Substitutions in a nanobody directed at the flagellar export chaperone FliS

The nanobody covered a mostly helical surface of FliS, a flagellar export chaperone from a Dehalococcoidia bacterium, where a hydrophobic patch was bordered by charged and polar side chains. All structures were computed, and every statement about binding rested on the assessment of those predicted interfaces rather than on measurement.

Target sequence: MSADLTKGLELIRRLYRRADGLMAKAEAALEGGDVEGARPPLFKAQEVISELLKALDFKKGGELAENLRRLYIFVWERLVQAGLTADAAALADARKVWAGLQAAWEEVDA

Starting nanobody sequence: QVQLQESGGGLVQPGGSLRLSCAASGTDVGLTAMGWYRQAPGKERELVASINILNFTKYAESVEGRFTISRDNVKNTLYLQMNSLKPEDTAMYYCRDLDSGSWGQGTQVTVSS

The predicted pose of the binder on its target:
Amino acid sequence: MSADLTKGLELIRRLYRRADGLMAKAEAALEGGDVEGARPPLFKAQEVISELLKALDFKKGGELAENLRRLYIFVWERLVQAGLTADAAALADARKVWAGLQAAWEEVDA
Amino acid sequence: QVQLQESGGGLVQPGGSLRLSCAASGTDVGLTAMGWYRQAPGKERELVASINILNFTKYAESVEGRFTISRDNVKNTLYLQMNSLKPEDTAMYYCRDLDSGSWGQGTQVTVSS
């Protein structure tokens, strides 16, 4: 595996872990009734998703890119909803899909 | 509540084809990992094919090249296209939501000469 491909995969994994950690912080804040405390990590998670979406636009189409775009948009929209209305269920939707993405990437490495 | 309903089973001769469908409700087929399992008489259920959220697929060795898993996100339906059927493919076939662990009721496939 080339050094450039390995570095690209490591960056993606790092961004995925960062987004997951931010969503976990927001979830804990909402469970504790701290709506304002949930908003900064939700906003930062949205920024991570936006950066991943930008990276897709540079690489062009294909079925994988189309599936990733669809899933990233879904997660992003759920995070926006969670922040706007303190909607813990919307955040749970985002986290479930995010976990599915992380699991799917592990199948590529295996 | 996740509900899965299989259809499309039946009696078919060796070499024939069948297409199984699994209509889902309470879950979004396009946002979860899904699978087809089968259980022959006197045997345990075995994984036949799976598809993850990114459309990566896996197949049991015994069906690879003959079976194709797919899904239609608009219809919220999972499919199994079964070609070149053999008597050993005779089984009850089950759809499964791999995230929740929910099962359908199954549809019988019988391949008989």

Residues were numbered sequentially along each chain, without an antibody numbering scheme. In the starting model, the nanobody's CDR2 loop laid Ile53, Leu54 and Phe56 across the hydrophobic patch, with Asn52 alongside, while CDR1 contributed Gly30 and Leu31, and CDR3 contributed Asp99. All substitutions were in the nanobody, and each mutant was compared with the baseline, the best design up to that point.

The first mutant carried leucine in place of Asn52, glutamate in place of Ile53 and isoleucine in place of Leu54, and it ranked far worse. No reliable binding arrangement emerged. Leucine could not reproduce the hydrogen bond from Asn52 to target Glu107, but with adjacent CDR2 residues changing together, the cause remained open.

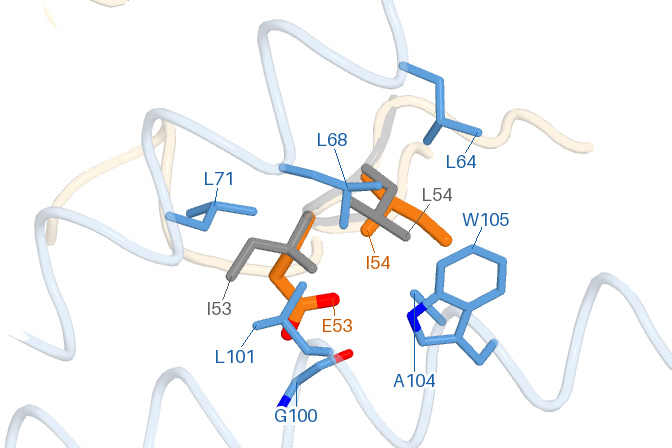
Glutamate at 53 and isoleucine at 54, laid onto the baseline pose near target Leu64, Leu71 and Trp105, with old side chains gray, new ones orange and target residues blue. Dashes in these pictures mark polar contacts in a single prediction; a bond that most other predictions lack is treated as absent in the text.

With threonine in place of Gly30, isoleucine in place of Leu31 and tryptophan in place of Ile53, the nanobody was predicted to bind far more weakly. Its position on FliS became uncertain. Ile53 had fitted against target Leu71, Val97, Gly100 and Leu101, a space that may have been too small for tryptophan.

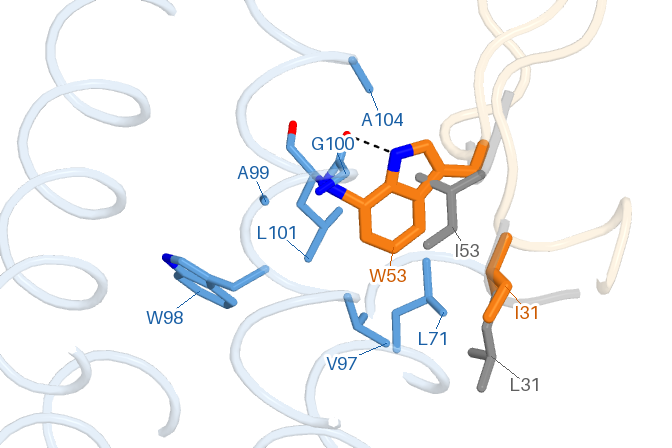
Tryptophan at 53 and isoleucine at 31 near target Leu71, Val97 and Leu101.

Glutamate in place of Leu31, methionine in place of Asn52 and aspartate in place of Asn55 came out far behind in the prediction, without a dependable pose. Leu31 had rested against target Phe74 and Val97, poor partners for a carboxylate, and Asn55 had lain near the acidic target Glu63. Either new charge, or the missing Asn52 amide, could have contributed.

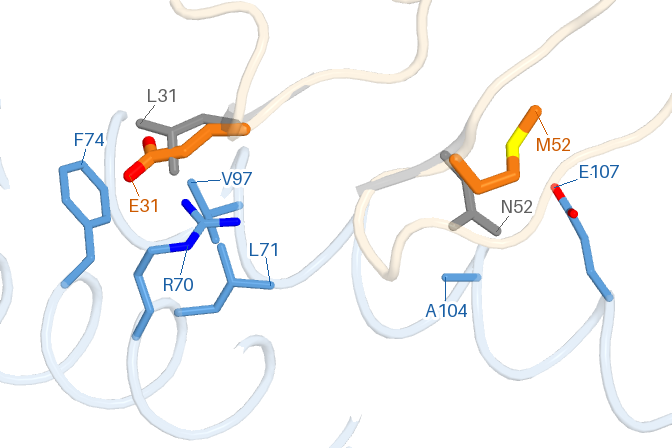
Glutamate at 31 and methionine at 52, laid onto the baseline pose near target Phe74, Val97 and Glu107.

A mutant with leucine in place of Asn52 and asparagine in place of Asp99 was expected to be a far weaker binder. It could not be placed with confidence. It gave up the side chain that hydrogen-bonded to target Glu107 and neutralized the one beside target Lys96, so both substitutions removed plausible polar attractions.

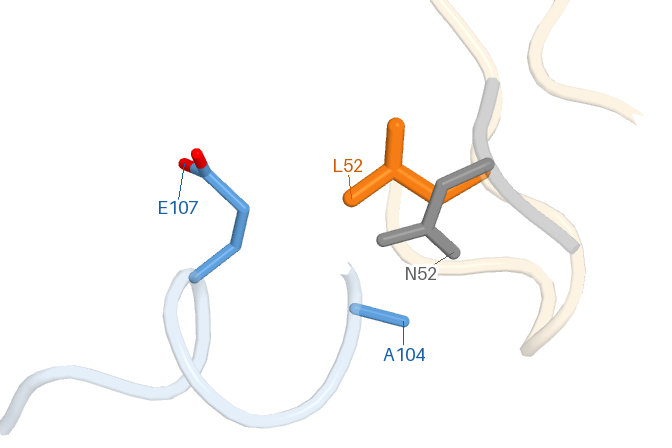
Leucine at 52 near target Ala104 and Glu107.

Tyrosine in place of Gly30, asparagine in place of Leu31 and leucine in place of Asn52 ranked far worse. The modelled complex was unreliable. The backbone of Gly30 had hydrogen-bonded to target Arg70, an approach that a bulky ring might have hindered, and asparagine offered little to the hydrophobic neighbours of Leu31.

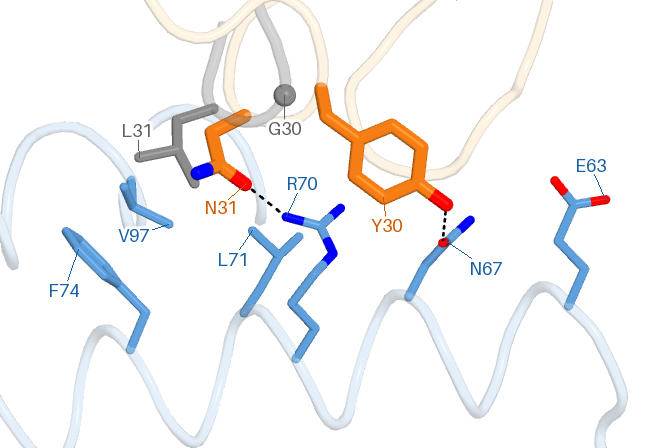
Asparagine at 31 and tyrosine at 30 near target Arg70, Phe74 and Val97.

The combination of isoleucine in place of Thr27, lysine in place of Gly30 and serine in place of Ile53 was predicted to bind far more weakly. No convincing pose was found. Thr27, in CDR1, had only grazed target Lys96; likelier liabilities were a positive charge near target Arg70 and a serine too short to fill the space left by Ile53.

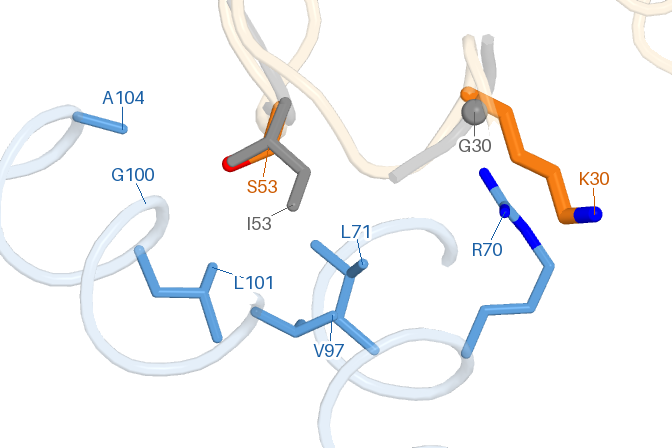
Serine at 53 and lysine at 30 near target Arg70, Leu71 and Val97.

Threonine in place of Leu31, tyrosine in place of Leu54 and asparagine in place of Asp99 came out far behind in the prediction, with the docking unresolved. Leu54 had nestled among target Leu64, Leu68, Leu101, Ala104 and Trp105. A larger ring with a polar hydroxyl may have suited that pocket poorly, although its effect was not isolated.

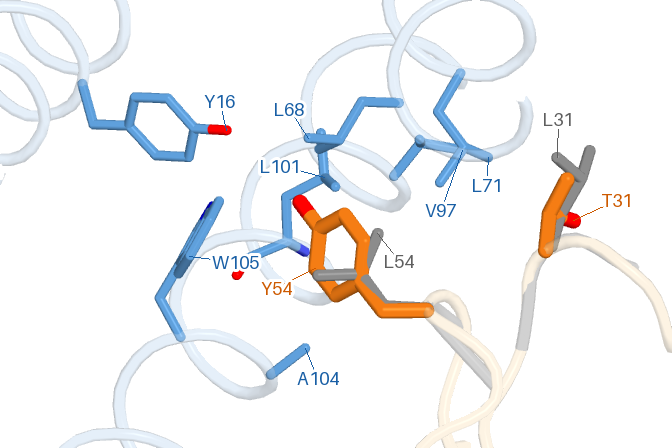
Tyrosine at 54 and threonine at 31, laid onto the baseline pose near target Leu68, Val97 and Trp105.

With arginine in place of Leu31 and alanine in place of Ile53, the design ranked worse. Its contacts could not be assigned reliably. Both original side chains had touched target Val97; alanine probably covered less of that area, and arginine risked repulsion from target Arg70.

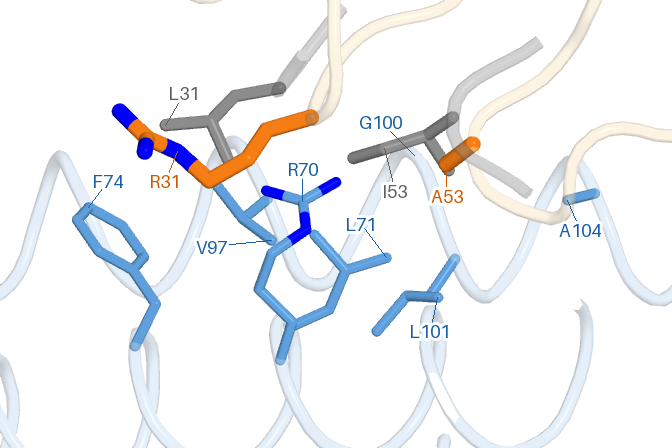
Alanine at 53 and arginine at 31 near target Arg70, Phe74 and Val97.

Tyrosine in place of Asn55 and isoleucine in place of Phe56 gave what was expected to be a far weaker binder, with no well-defined pose. Asn55 had only brushed target Glu63 and Asn67, whereas Phe56 had covered target Leu64, Ala104 and Val108. Added bulk at 55 may have disturbed the loop, but the old contacts did not settle the cause.

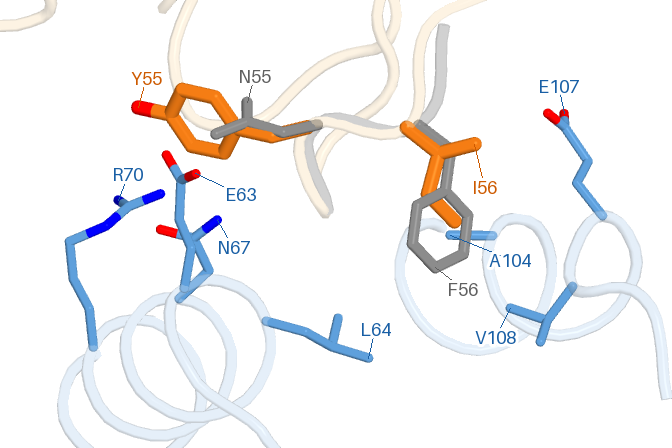
Isoleucine at 56 and tyrosine at 55 near target Leu64, Asn67 and Val108.

A mutant with glutamate in place of Ile53, isoleucine in place of Leu54 and asparagine in place of Asp99 was predicted to bind more tightly and became the baseline. Glu53 lay against target Gly100 and Ala104 and formed a backbone hydrogen bond to target Asn67. Ile54 traded target Leu68 and Leu101 for Val108, and Asn99 only skimmed the target. Asn52 gained a hydrogen bond to the backbone of target Ala104, while Gly30 lost its bond to target Arg70. The first mutant had shared both CDR2 substitutions but lacked Asn52 and kept Asp99, so their outcome depended on one or both of those positions.

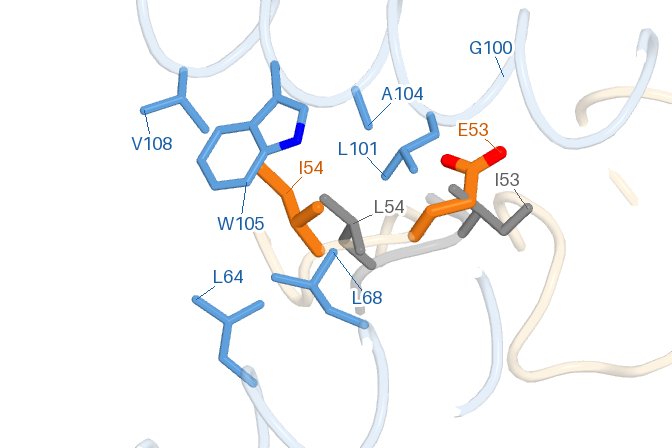
Isoleucine at 54 and glutamate at 53 near target Leu64, Gly100, Ala104 and Trp105.

Glycine in place of Asn55, valine in place of Phe56 and arginine in place of Leu98 ranked better, and all were carried forward. Gly55 made no lasting contact, and Val56 still met target Glu107 and Val108, suggesting that an aromatic ring was unnecessary there. Arg98, in CDR3, came into marginal contact with the oppositely charged target Glu107. Nanobody Lys58 exchanged a salt bridge with that glutamate for a hydrogen bond to its backbone. No single change clearly explained the gain.

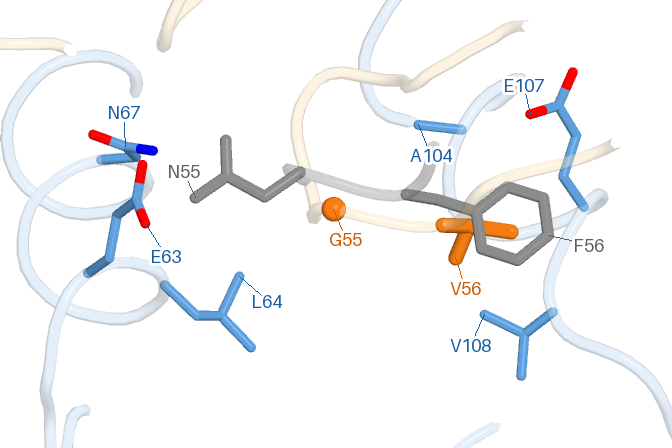
Valine at 56 and glycine at 55 near target Leu64, Glu107 and Val108.

Glutamate in place of Leu31, valine in place of Asn52 and threonine in place of Glu53 came out far behind in the prediction. The mutant had no trustworthy pose. Valine could supply neither side-chain hydrogen bonding nor polarity where Asn52 had engaged target Ala104 and Glu107, and both other substitutions altered residues touching target Leu71.

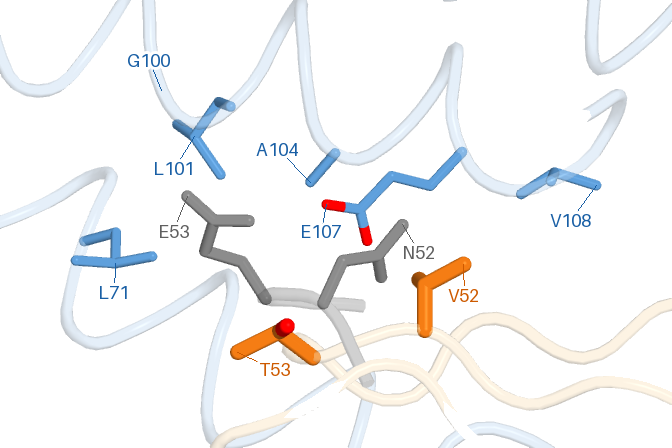
Valine at 52 and threonine at 53 near target Leu71, Ala104 and Glu107.

Isoleucine in place of Glu53 and leucine in place of Ile54, the starting residues, ranked worse than the baseline. Ile53 touched target Leu71 and Val97, and Leu54 again reached target Leu68 and Leu101. However, CDR1 rearranged: Gly30 regained its bond to target Arg70, but Asp28 lost a salt bridge to it, and Leu31 moved from target Arg70 and Leu71 to Phe74. Those losses may have outweighed the restored hydrophobic contacts.

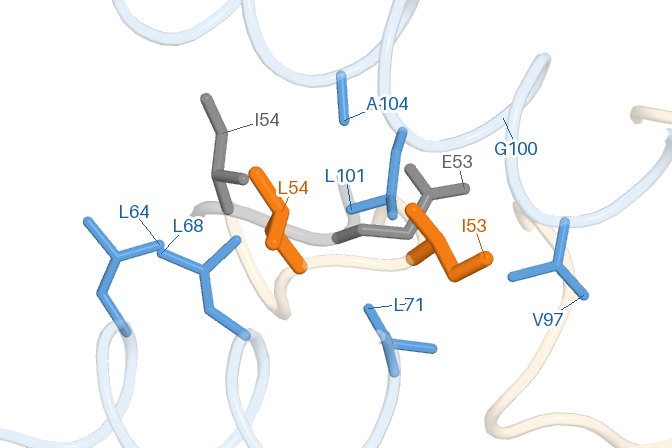
Leucine at 54 and isoleucine at 53 near target Leu68, Leu71, Val97 and Leu101.

With phenylalanine in place of Ile54 and isoleucine in place of Val56, the nanobody was predicted to bind more weakly. Phe54 added contacts with target Leu68 and Val108, and Ile56 kept the partners of valine. Yet Asn52 and Lys58 lost their hydrogen bonds to the target backbone, and Glu53 left target Ala104, suggesting that the larger side chains displaced the loop.

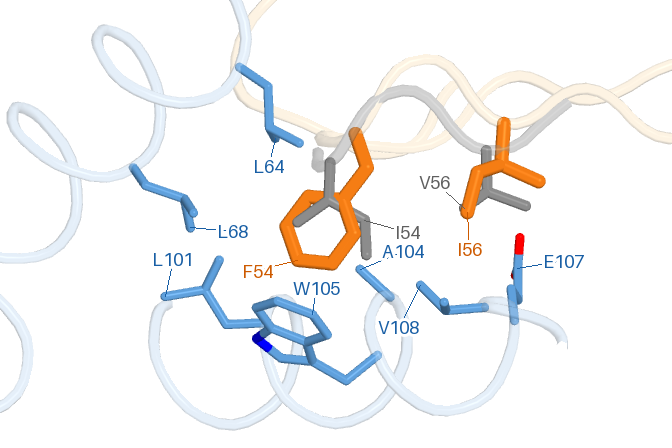
Phenylalanine at 54 and isoleucine at 56 near target Leu68, Trp105 and Val108.

Valine in place of Gly30, tyrosine in place of Leu31 and serine in place of Asn52 ranked far worse, and the binding mode was left undetermined. In this baseline the Gly30 backbone had hydrogen-bonded to target Asn67. A branched residue may have strained that stretch of CDR1, and serine may have been too short to link target Ala104 and Glu107.

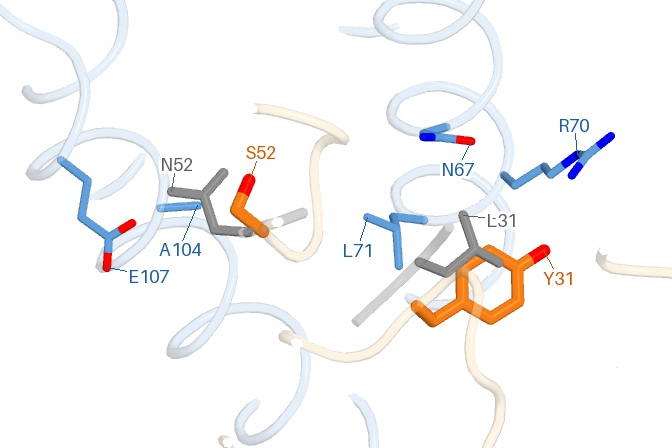
Tyrosine at 31 and serine at 52 near target Arg70, Leu71 and Glu107.

A mutant with histidine in place of Asn52, alanine in place of Ile54 and tyrosine in place of Arg98 was expected to be a far weaker binder. No credible complex was obtained. Histidine presented its polar atoms differently from asparagine, and alanine probably left a gap beside target Leu64 and Trp105. Arg98 had made little contact to lose.

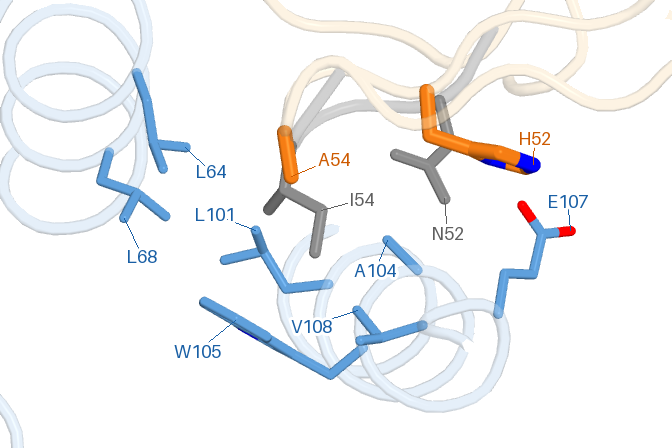
Alanine at 54 and histidine at 52, laid onto the baseline pose near target Leu64, Trp105 and Glu107.

Lysine in place of Asn52, proline in place of Ile54 and leucine in place of Val56 came out far behind in the prediction. The pose was again doubtful. Although lysine complemented target Glu107 in charge, it may have been too long for the Asn52 site, and proline restricted the backbone where the loop entered the hydrophobic pocket.

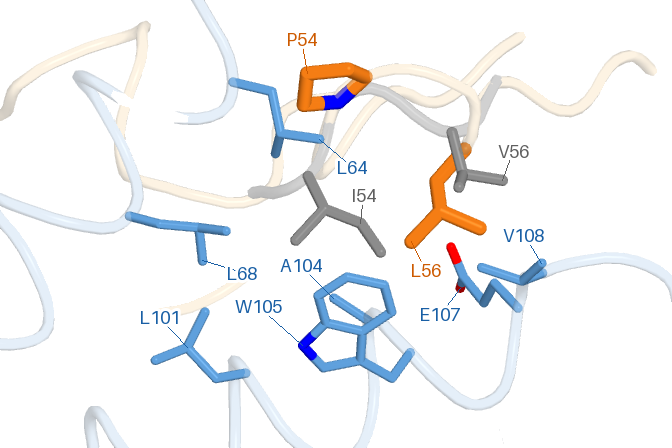
Proline at 54 and leucine at 56, laid onto the baseline pose near target Leu64, Trp105 and Val108.

Phenylalanine in place of Leu31 and leucine in place of Ile54 ranked better and were retained. Phe31 lay against target Arg70, Leu71 and Phe74, and Leu54 added target Leu68 and Leu101 to the contacts of isoleucine. Glu53 regained its backbone hydrogen bond to target Asn67 but left Leu71, while Lys58 released target Glu107. Fuller hydrophobic coverage was a plausible explanation. Since leucine at 54 had ranked worse alongside Ile53 and Leu31, it could not be credited alone.

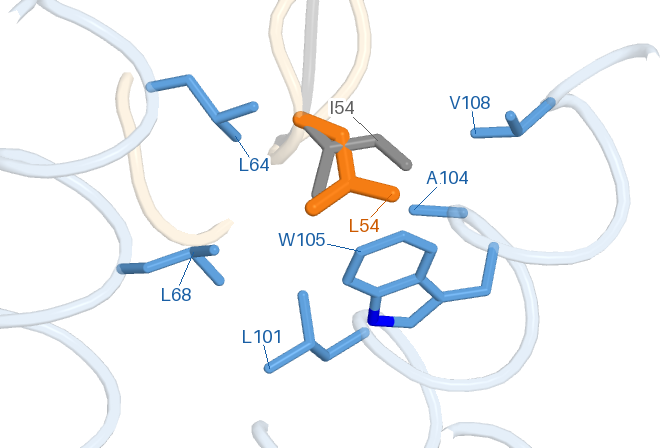
Leucine at 54 among target Leu64, Leu68, Leu101 and Trp105.

This mutant was the best design overall and ranked far better than the start, although its predicted interface was only moderately confident. It differed from the starting nanobody by Phe31, Glu53, Gly55, Val56, Arg98 and Asn99.

Final nanobody sequence: QVQLQESGGGLVQPGGSLRLSCAASGTDVGFTAMGWYRQAPGKERELVASINELGVTKYAESVEGRFTISRDNVKNTLYLQMNSLKPEDTAMYYCRDRNSGSWGQGTQVTVSS

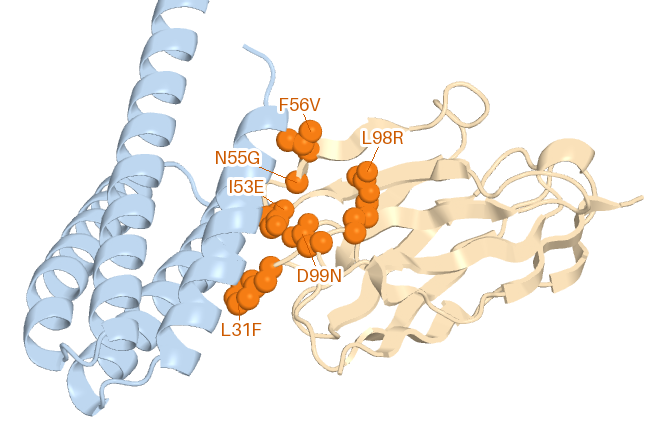
The whole final complex, with the target pale blue, the nanobody pale orange and side chains that differ from the start as orange spheres.

Taken together, the predictions favored a medium-sized aliphatic side chain at nanobody position 54, in the pocket formed by target Leu64, Leu68, Leu101, Ala104 and Trp105, and leucine or phenylalanine at 31, near target Leu71 and Phe74. Polar contacts surrounded this core. Asn52 hydrogen-bonded to target Ala104 and Glu107, the backbones of Gly30 and Glu53 bonded to target Asn67, and salt bridges joined Asp28 to target Arg70 and framework Arg71 to target Glu63. Small residues sufficed at 55 and 56.

The predictions disfavored replacing Asn52 or Gly30, since every mutant that did so ranked far worse. Polar or charged residues at 31, small residues or tryptophan at 53, and alanine, proline or aromatic rings at 54 also appeared only in mutants that ranked worse. Because substitutions were always made in combination, these preferences remained inferences.